A glutamate on one strand of the target, a GCN5-related N-acetyltransferase from Hyalangium, met the starting minibinder with both its charge and its carbon stem, pairing with arginines while lying against a leucine.

Target sequence: MAPRTARFSLRKFTSGDVGLYHQLTGNVRVMQFVTGRPFTWEETAEKFERILARSAQHEHEGVYAIHDSGTDEFVGAAALLREPTGRVELGYRILDTHWGRGIATEVAAELLRFGLHVLHAPAVVAYVDAENTASIRVLEKIGMRRVATTSEGGCTEHEYLLG

Starting binder, 75 residues: MSEEEFLERVREAFDRIIRSDASLDEKYRRFRLLYRAYEKIAFQIRDPVFRRRLLRILEEKDREVMPILGVSEVR

All structures here were modelled, and every verdict on binding was a prediction drawn from them, with nothing measured.

That glutamate was target Glu157. The binder's second helix ran across it, reaching from target Pro84 at one end to the target loop around Thr35 at the other. The starting design served as the current lead, and mutations were carried forward only if a variant came out ahead.

## Variant 1

Y28K+L33G+K40Y was computed to be unfavorable. Binder Leu33 had rested on target Thr150, Ser151, Glu152, Cys155 and Glu157, a surface that glycine, lacking a side chain, could not cover. Binder Tyr40 gave up the lysine's salt bridge to target Asp129. The binder shifted, and a new bridge from its Lys28 to target Glu83 apparently did not compensate.

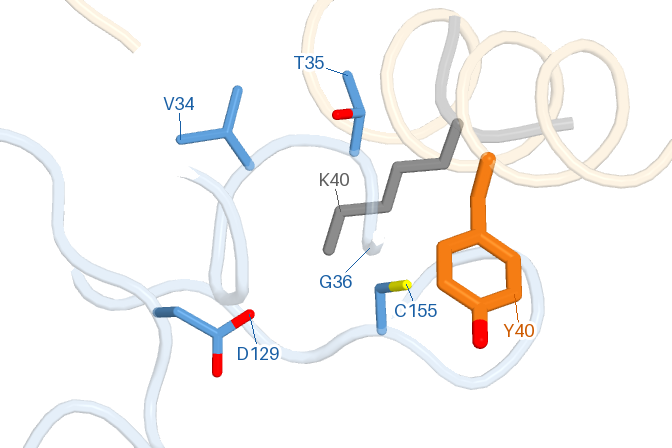
K40Y, with the old side chain gray, the new one orange, and target residues including Thr35 and Asp129 blue. Throughout, dashed lines are the polar contacts of just the one model drawn; the text follows the consensus of the predictions, so the two can differ.

## Variant 2

Predicted affinity fell with Y28F+R30L+R36F. Binder Phe28 kept the ring contacts with target Glu83 and Pro84. Replacing the arginines, however, ended position 30's contact with target Glu152 and position 36's salt bridge to Glu157. Hydrophobic side chains probably suited this acidic patch poorly.

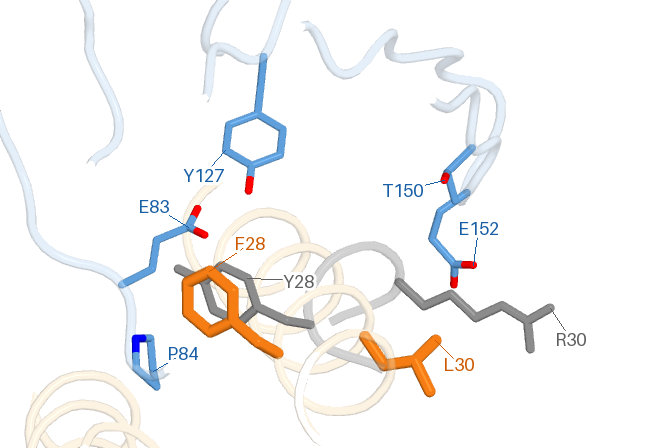
Y28F and R30L near target Glu83, Pro84 and Glu152.

## Variant 3

E39S+Q44L came out behind in the prediction. Binder Ser39 hydrogen-bonded to target Arg37 and the Thr35 backbone, while Leu44 lost the glutamine's faint contact with that loop. The binder moved, slipping off target Ala148 and withdrawing its Met66 from target Pro84, which may have outweighed the new bonds.

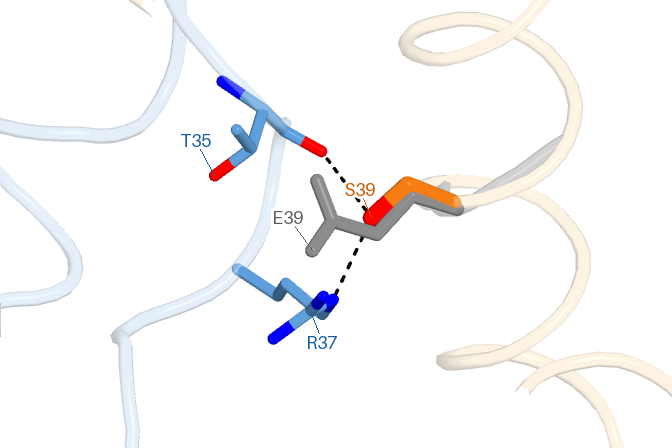
E39S beside target Thr35 and Arg37, with the old binder overlaid on the new pose.

## Variant 4

Y28F+L34S+R36L gave a predicted loss. Binder Phe28 again preserved the tyrosine's packing, but the smaller Ser34 only grazed target Glu152, and uncharged Leu36 could not form a salt bridge with Glu157. The parallel with variant 2 suggested that this bridge mattered, although both variants also removed the binder's Tyr28 hydroxyl.

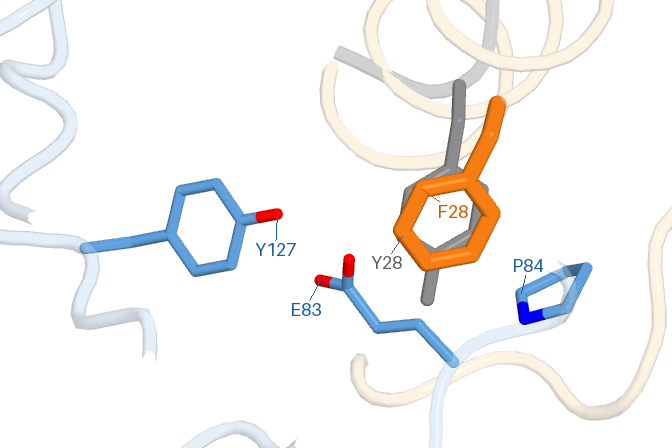
Y28F with target Glu83, Pro84 and Tyr127.

## Variant 5

The modelled interaction got weaker with A37R+F43E. Binder Arg37 added a hydrogen bond to the target Gly153 backbone. Binder Glu43 paired with target Lys47 and Arg50 but abandoned the phenylalanine's packing and backbone bond with target Arg37. In the shifted complex, new charge pairs may have been a poor exchange for a seated ring.

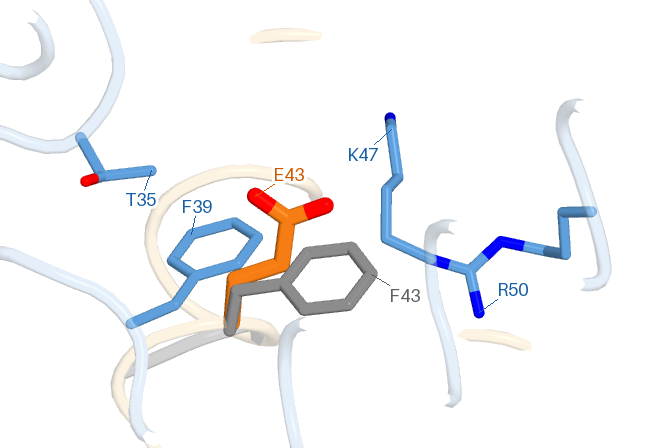
F43E among target Phe39, Lys47 and Arg50, with the old binder overlaid on the new pose.

## Variant 6

L33R+F43I+G70L was computed to be unfavorable. Binder Arg33 hydrogen-bonded to target Thr150 but left the rest of the leucine's patch, suggesting that a long, charged chain fitted badly there. Binder Ile43 retained most of the ring's contacts, and Leu70, in the binder's tail, found no lasting partner.

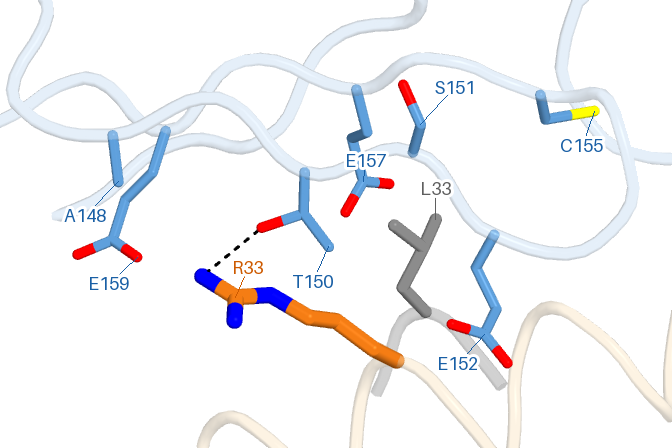
L33R against target Thr150, Glu152, Cys155 and Glu157.

## Variant 7

With R32H+Q44T+E59N, predicted affinity fell. Binder Arg32 had lain on target Tyr127 while bridging to Glu157, and the shorter, mostly neutral histidine sustained neither interaction. On the binder's third helix, Asn59 reduced a salt bridge with target Arg50 to a hydrogen bond. Binder Thr44 held no consistent contact.

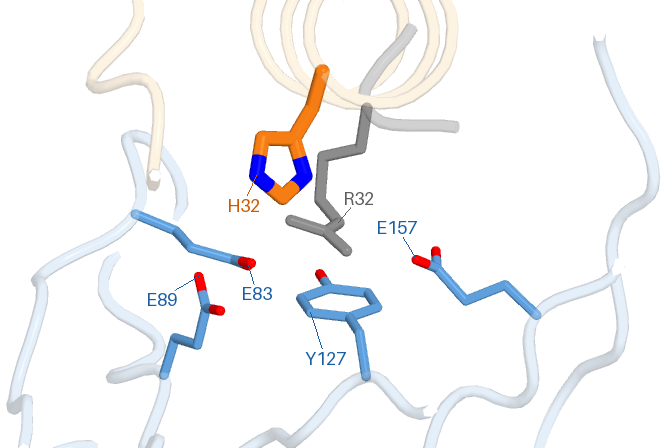
R32H near target Glu89, Tyr127 and Glu157.

## Variant 8

K40R+M66F left predicted affinity about level and was not kept. Binder Arg40 exchanged the lysine's bridge to target Asp129 for a hydrogen bond to the Val34 backbone, plausibly an even trade. Binder Phe66 leaned on target Pro84 as methionine had.

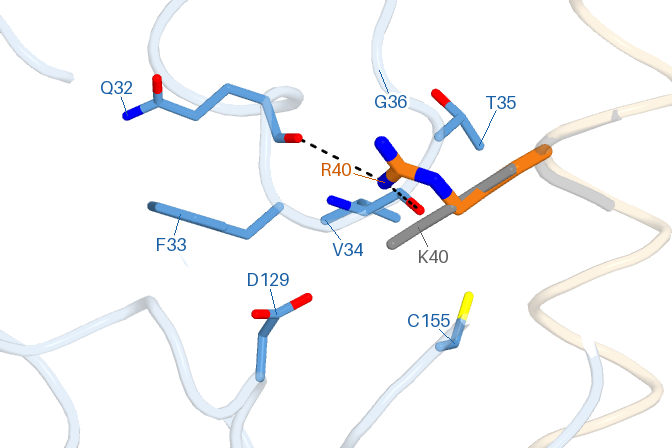
K40R beside target Val34, Thr35 and Asp129.

## Variant 9

R32V+S72P came out behind in the prediction. Binder Val32 still touched target Tyr127 but offered Glu157 no charge, hinting that packing alone was insufficient at this position. Pro72 in the binder's tail also lost a glancing contact near target Pro84, so the cause was not isolated.

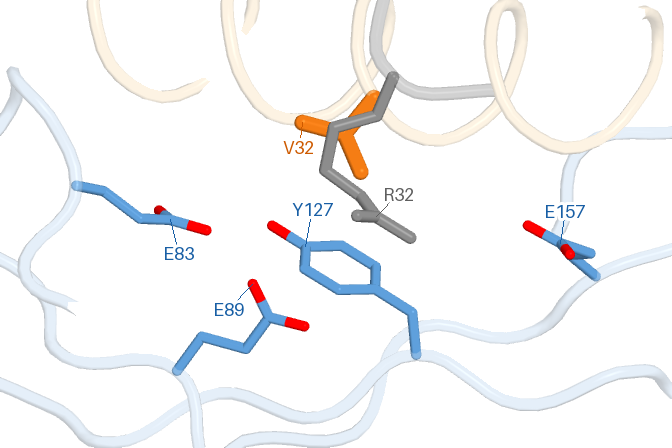
R32V with target Tyr127 and Glu157.

## Variant 10

L33V+F43Y gave a predicted gain and became the current lead. Binder Val33 covered target Thr150, Glu152, Cys155 and Glu157 with a more compact hydrophobic group, releasing only Ser151. Binder Tyr43 kept all the phenylalanine's contacts, and binder Glu39 picked up a salt bridge to target Lys47. These modest differences did not reveal which mutation helped.

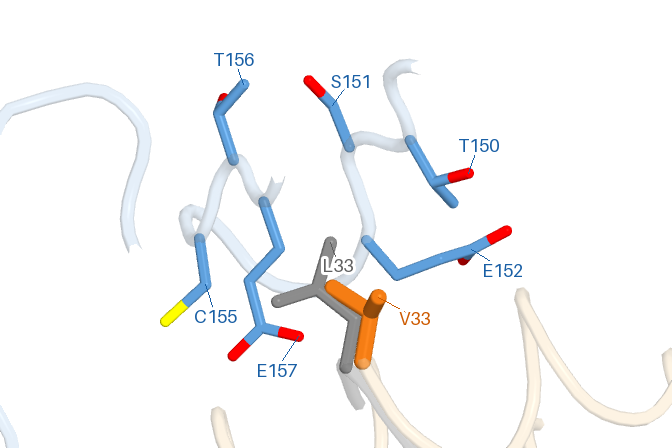
L33V against target Thr150, Glu152, Cys155 and Glu157.

## Variant 11

E39T+Q44E made the modelled interaction weaker than the new lead's. Binder Thr39 lost the bridge to target Lys47. Binder Gln44 had by now been hydrogen-bonding to the target Thr35 backbone, and glutamate dropped that bond, perhaps because a carboxylate cannot donate a hydrogen as an amide can.

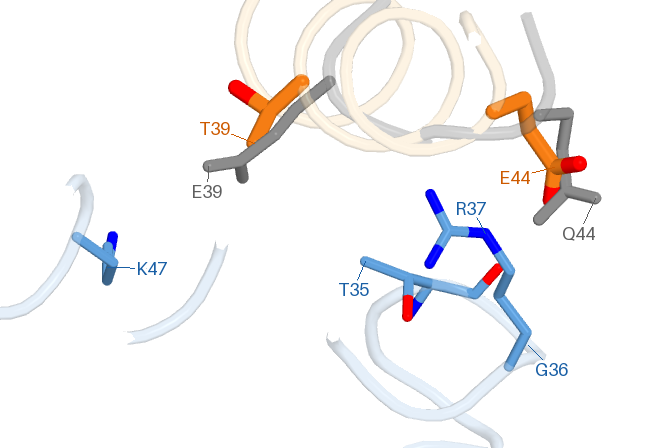
Q44E and E39T near target Thr35 and Lys47.

## Variant 12

R36E+Y43R+L55E brought a large predicted loss. The binder could not be placed reliably, so its new contacts were unknown. Charge reversal where its Arg36 had paired with target Glu157 was a likely cause, as was removing its Tyr43 ring from the target's Thr35 loop. Binder Leu55 had held no stable contact.

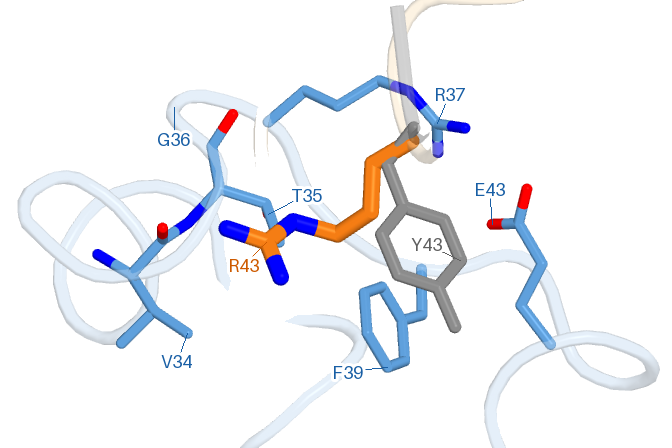
Y43R near target Thr35, Arg37 and Phe39, with the variant overlaid on the earlier design's pose.

## Variant 13

L24T+K40Q was computed to be roughly neutral, and the lead stood. Binder position 24 only brushed target Thr85 either way. Binder Gln40 bonded to the target Val34 backbone and gave up Asp129, but binder Arg36 took over that salt bridge, possibly cushioning the change.

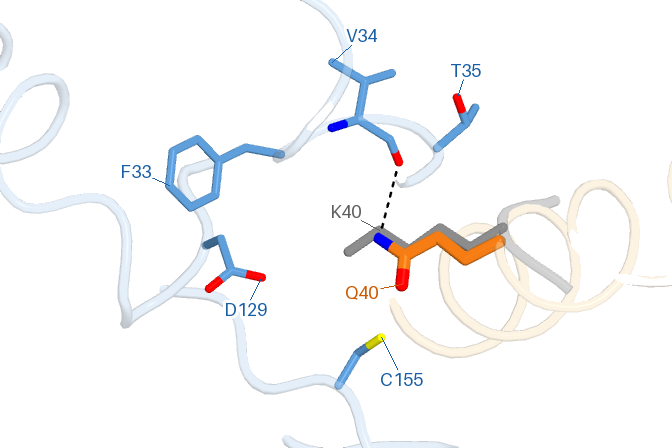
K40Q beside target Val34, Thr35 and Asp129.

## Variant 14

D25F+E39K came out about even in the prediction and was not carried forward. Binder Phe25 settled against target Thr85 and Arg87, which aspartate had scarcely reached. Binder Lys39 put a like charge beside target Lys47 in place of a salt bridge. The two effects may have cancelled.

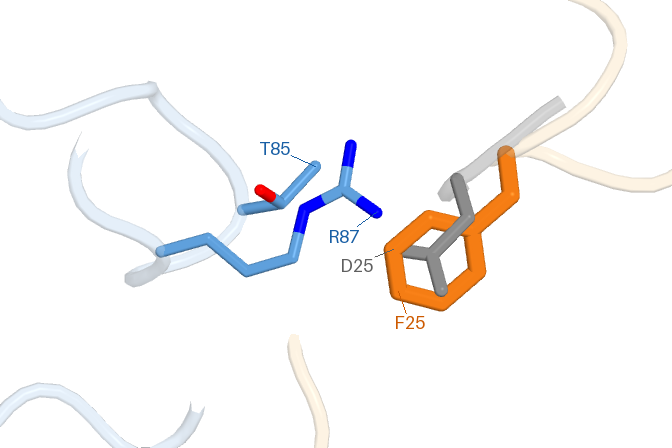
D25F with target Thr85 and Arg87.

## Variant 15

Predicted affinity fell sharply with R29H+R30N+A37M. Binder His29 hydrogen-bonded to target Thr150 but lost the bridge to Glu159, and binder Asn30 let go of target Glu152. Binder Met37 left the alanine's seat on target Gly153 and Cys155. Neighboring binder Val33 and Leu34 lost packing too, as though the added bulk had lifted the helix.

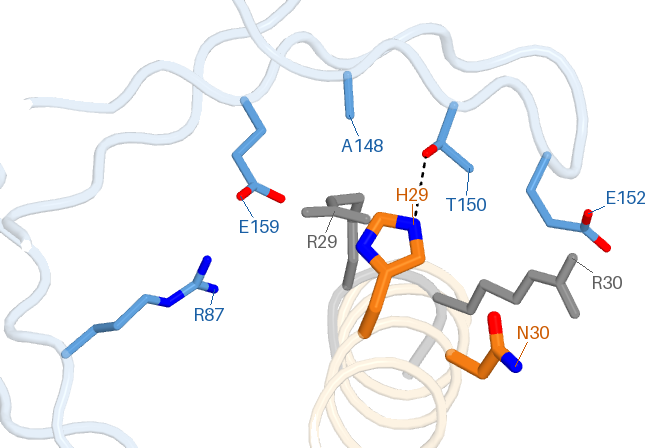
R29H and R30N near target Thr150, Glu152 and Glu159.

## Variant 16

Predicted affinity rose with K40R+V74K+R75F, which became the current lead. The binder's last two residues had been without stable partners. Now its Phe75 lay against target Val63, Ala77, Ala78, Ala79, Gly91, Tyr92 and Arg93, a strand surface whose many small side chains leave room for a ring. Backbone hydrogen bonds joined binder Phe75 to target Arg93 and binder Lys74 to target Lys47, which switched its salt bridge from binder Glu39 to Glu73.

Binder Arg40 bonded to the backbone of target Phe33 and Val34 while keeping the Asp129 bridge. The docked tail seemed the likelier source of the gain, but no mutation was tested alone.

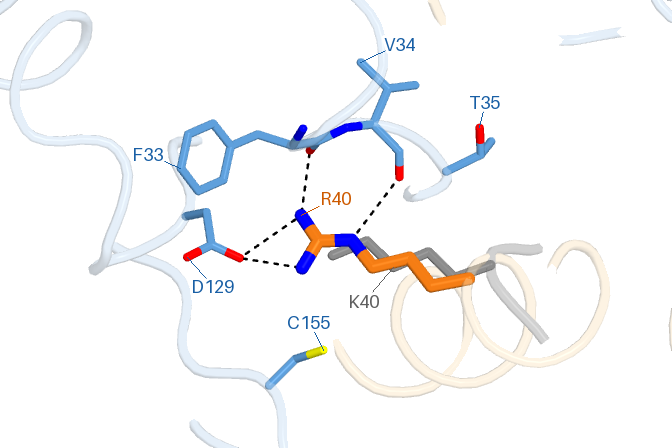
K40R with target Phe33, Val34, Thr35 and Asp129.

## Variant 17

Y43T+G70V+F75L came out far behind in the prediction. Binder Leu75, though hydrophobic, did not hold the phenylalanine's site, and binder Glu73 parted from target Lys47 and Arg50. Binder Thr43 kept its backbone bond but no longer reached target Phe39 or Glu43. New packing of binder Val70 on target Pro84 was apparently small recompense for both rings.

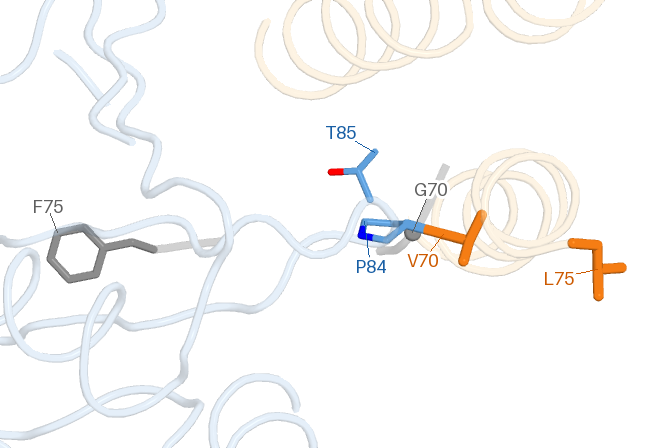
F75L and G70V with target Pro84 and Thr85, the old binder overlaid on the new pose.

## Variant 18

The modelled interaction got much weaker with R29Y+R36K+F75L. Binder Tyr29 replaced its salt bridge to target Glu159 with packing and hydrogen bonds to the target backbone. Binder Lys36 held target Glu157 but not Asp129, whereas arginine's broader head had spanned both. Binder Leu75 again lost its site, supporting, without proving, a need for the ring.

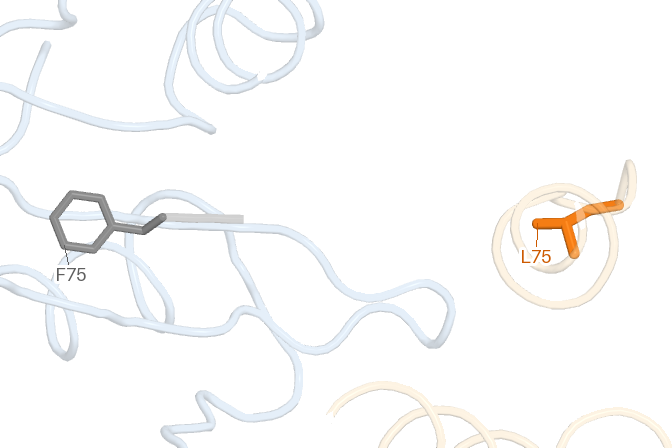
F75L with the old binder overlaid on the new pose and no target residue near enough to draw.

## Variant 19

V33K+A37Y was computed to be strongly unfavorable. Binder Val33 and Ala37 had fitted closely around target Cys155, whereas Lys33 merely skimmed target Thr150 and Glu152, and Tyr37 only the latter. The binder shifted, probably because this closely apposed face had no room for larger side chains.

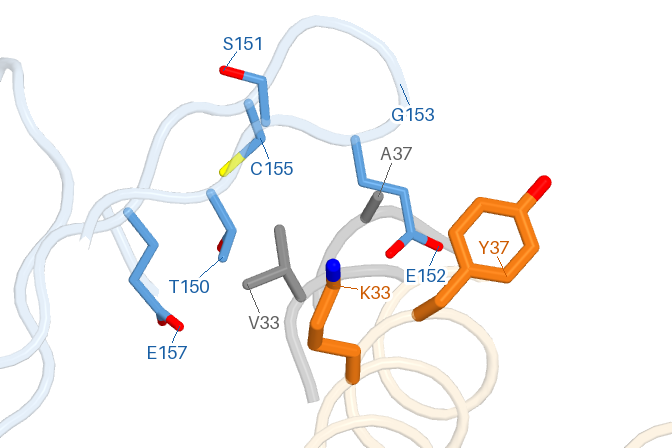
V33K and A37Y near target Thr150, Glu152, Gly153 and Cys155.

## The resulting design

Variant 16 was the best overall. It carried L33V+K40R+F43Y+V74K+R75F and came out far ahead of the start in the prediction, with a confidently modelled interface.

Final binder: MSEEEFLERVREAFDRIIRSDASLDEKYRRFRVLYRAYERIAYQIRDPVFRRRLLRILEEKDREVMPILGVSEKF

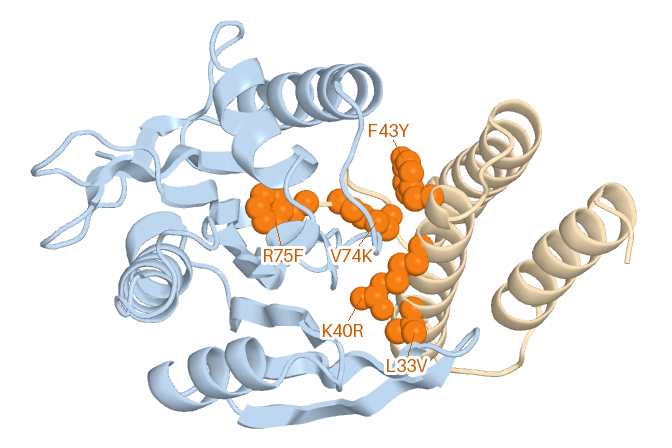
The final complex, with the target pale blue, the binder pale orange and side chains that differ from the start as orange spheres.

## What the predictions favored

The predictions favored a helix presenting arginines to the target's acidic residues: binder Arg29 to Glu159, Arg30 to Glu152, Arg32 to Glu157, and Arg36 to both Glu157 and Asp129. Among these long chains they favored compact nonpolar ones, binder Val33 and Ala37, against the target surface around Cys155. Binder position 40 was more tolerant, accepting lysine, arginine or glutamine, all long hydrogen-bond donors.

Aromatic residues completed the best model, with binder Tyr43 on the target loop from Thr35 to Phe39 and binder Phe75 on the strands around target Ala78 and Gly91.

Predicted losses accompanied removing or reversing the charges at binder positions 29, 30, 32 and 36, placing glycine or a long charged chain at 33, enlarging 37, and giving up the ring at 43 or 75. Because mutations always came in groups, these were inferred patterns, but they marked the changes to avoid.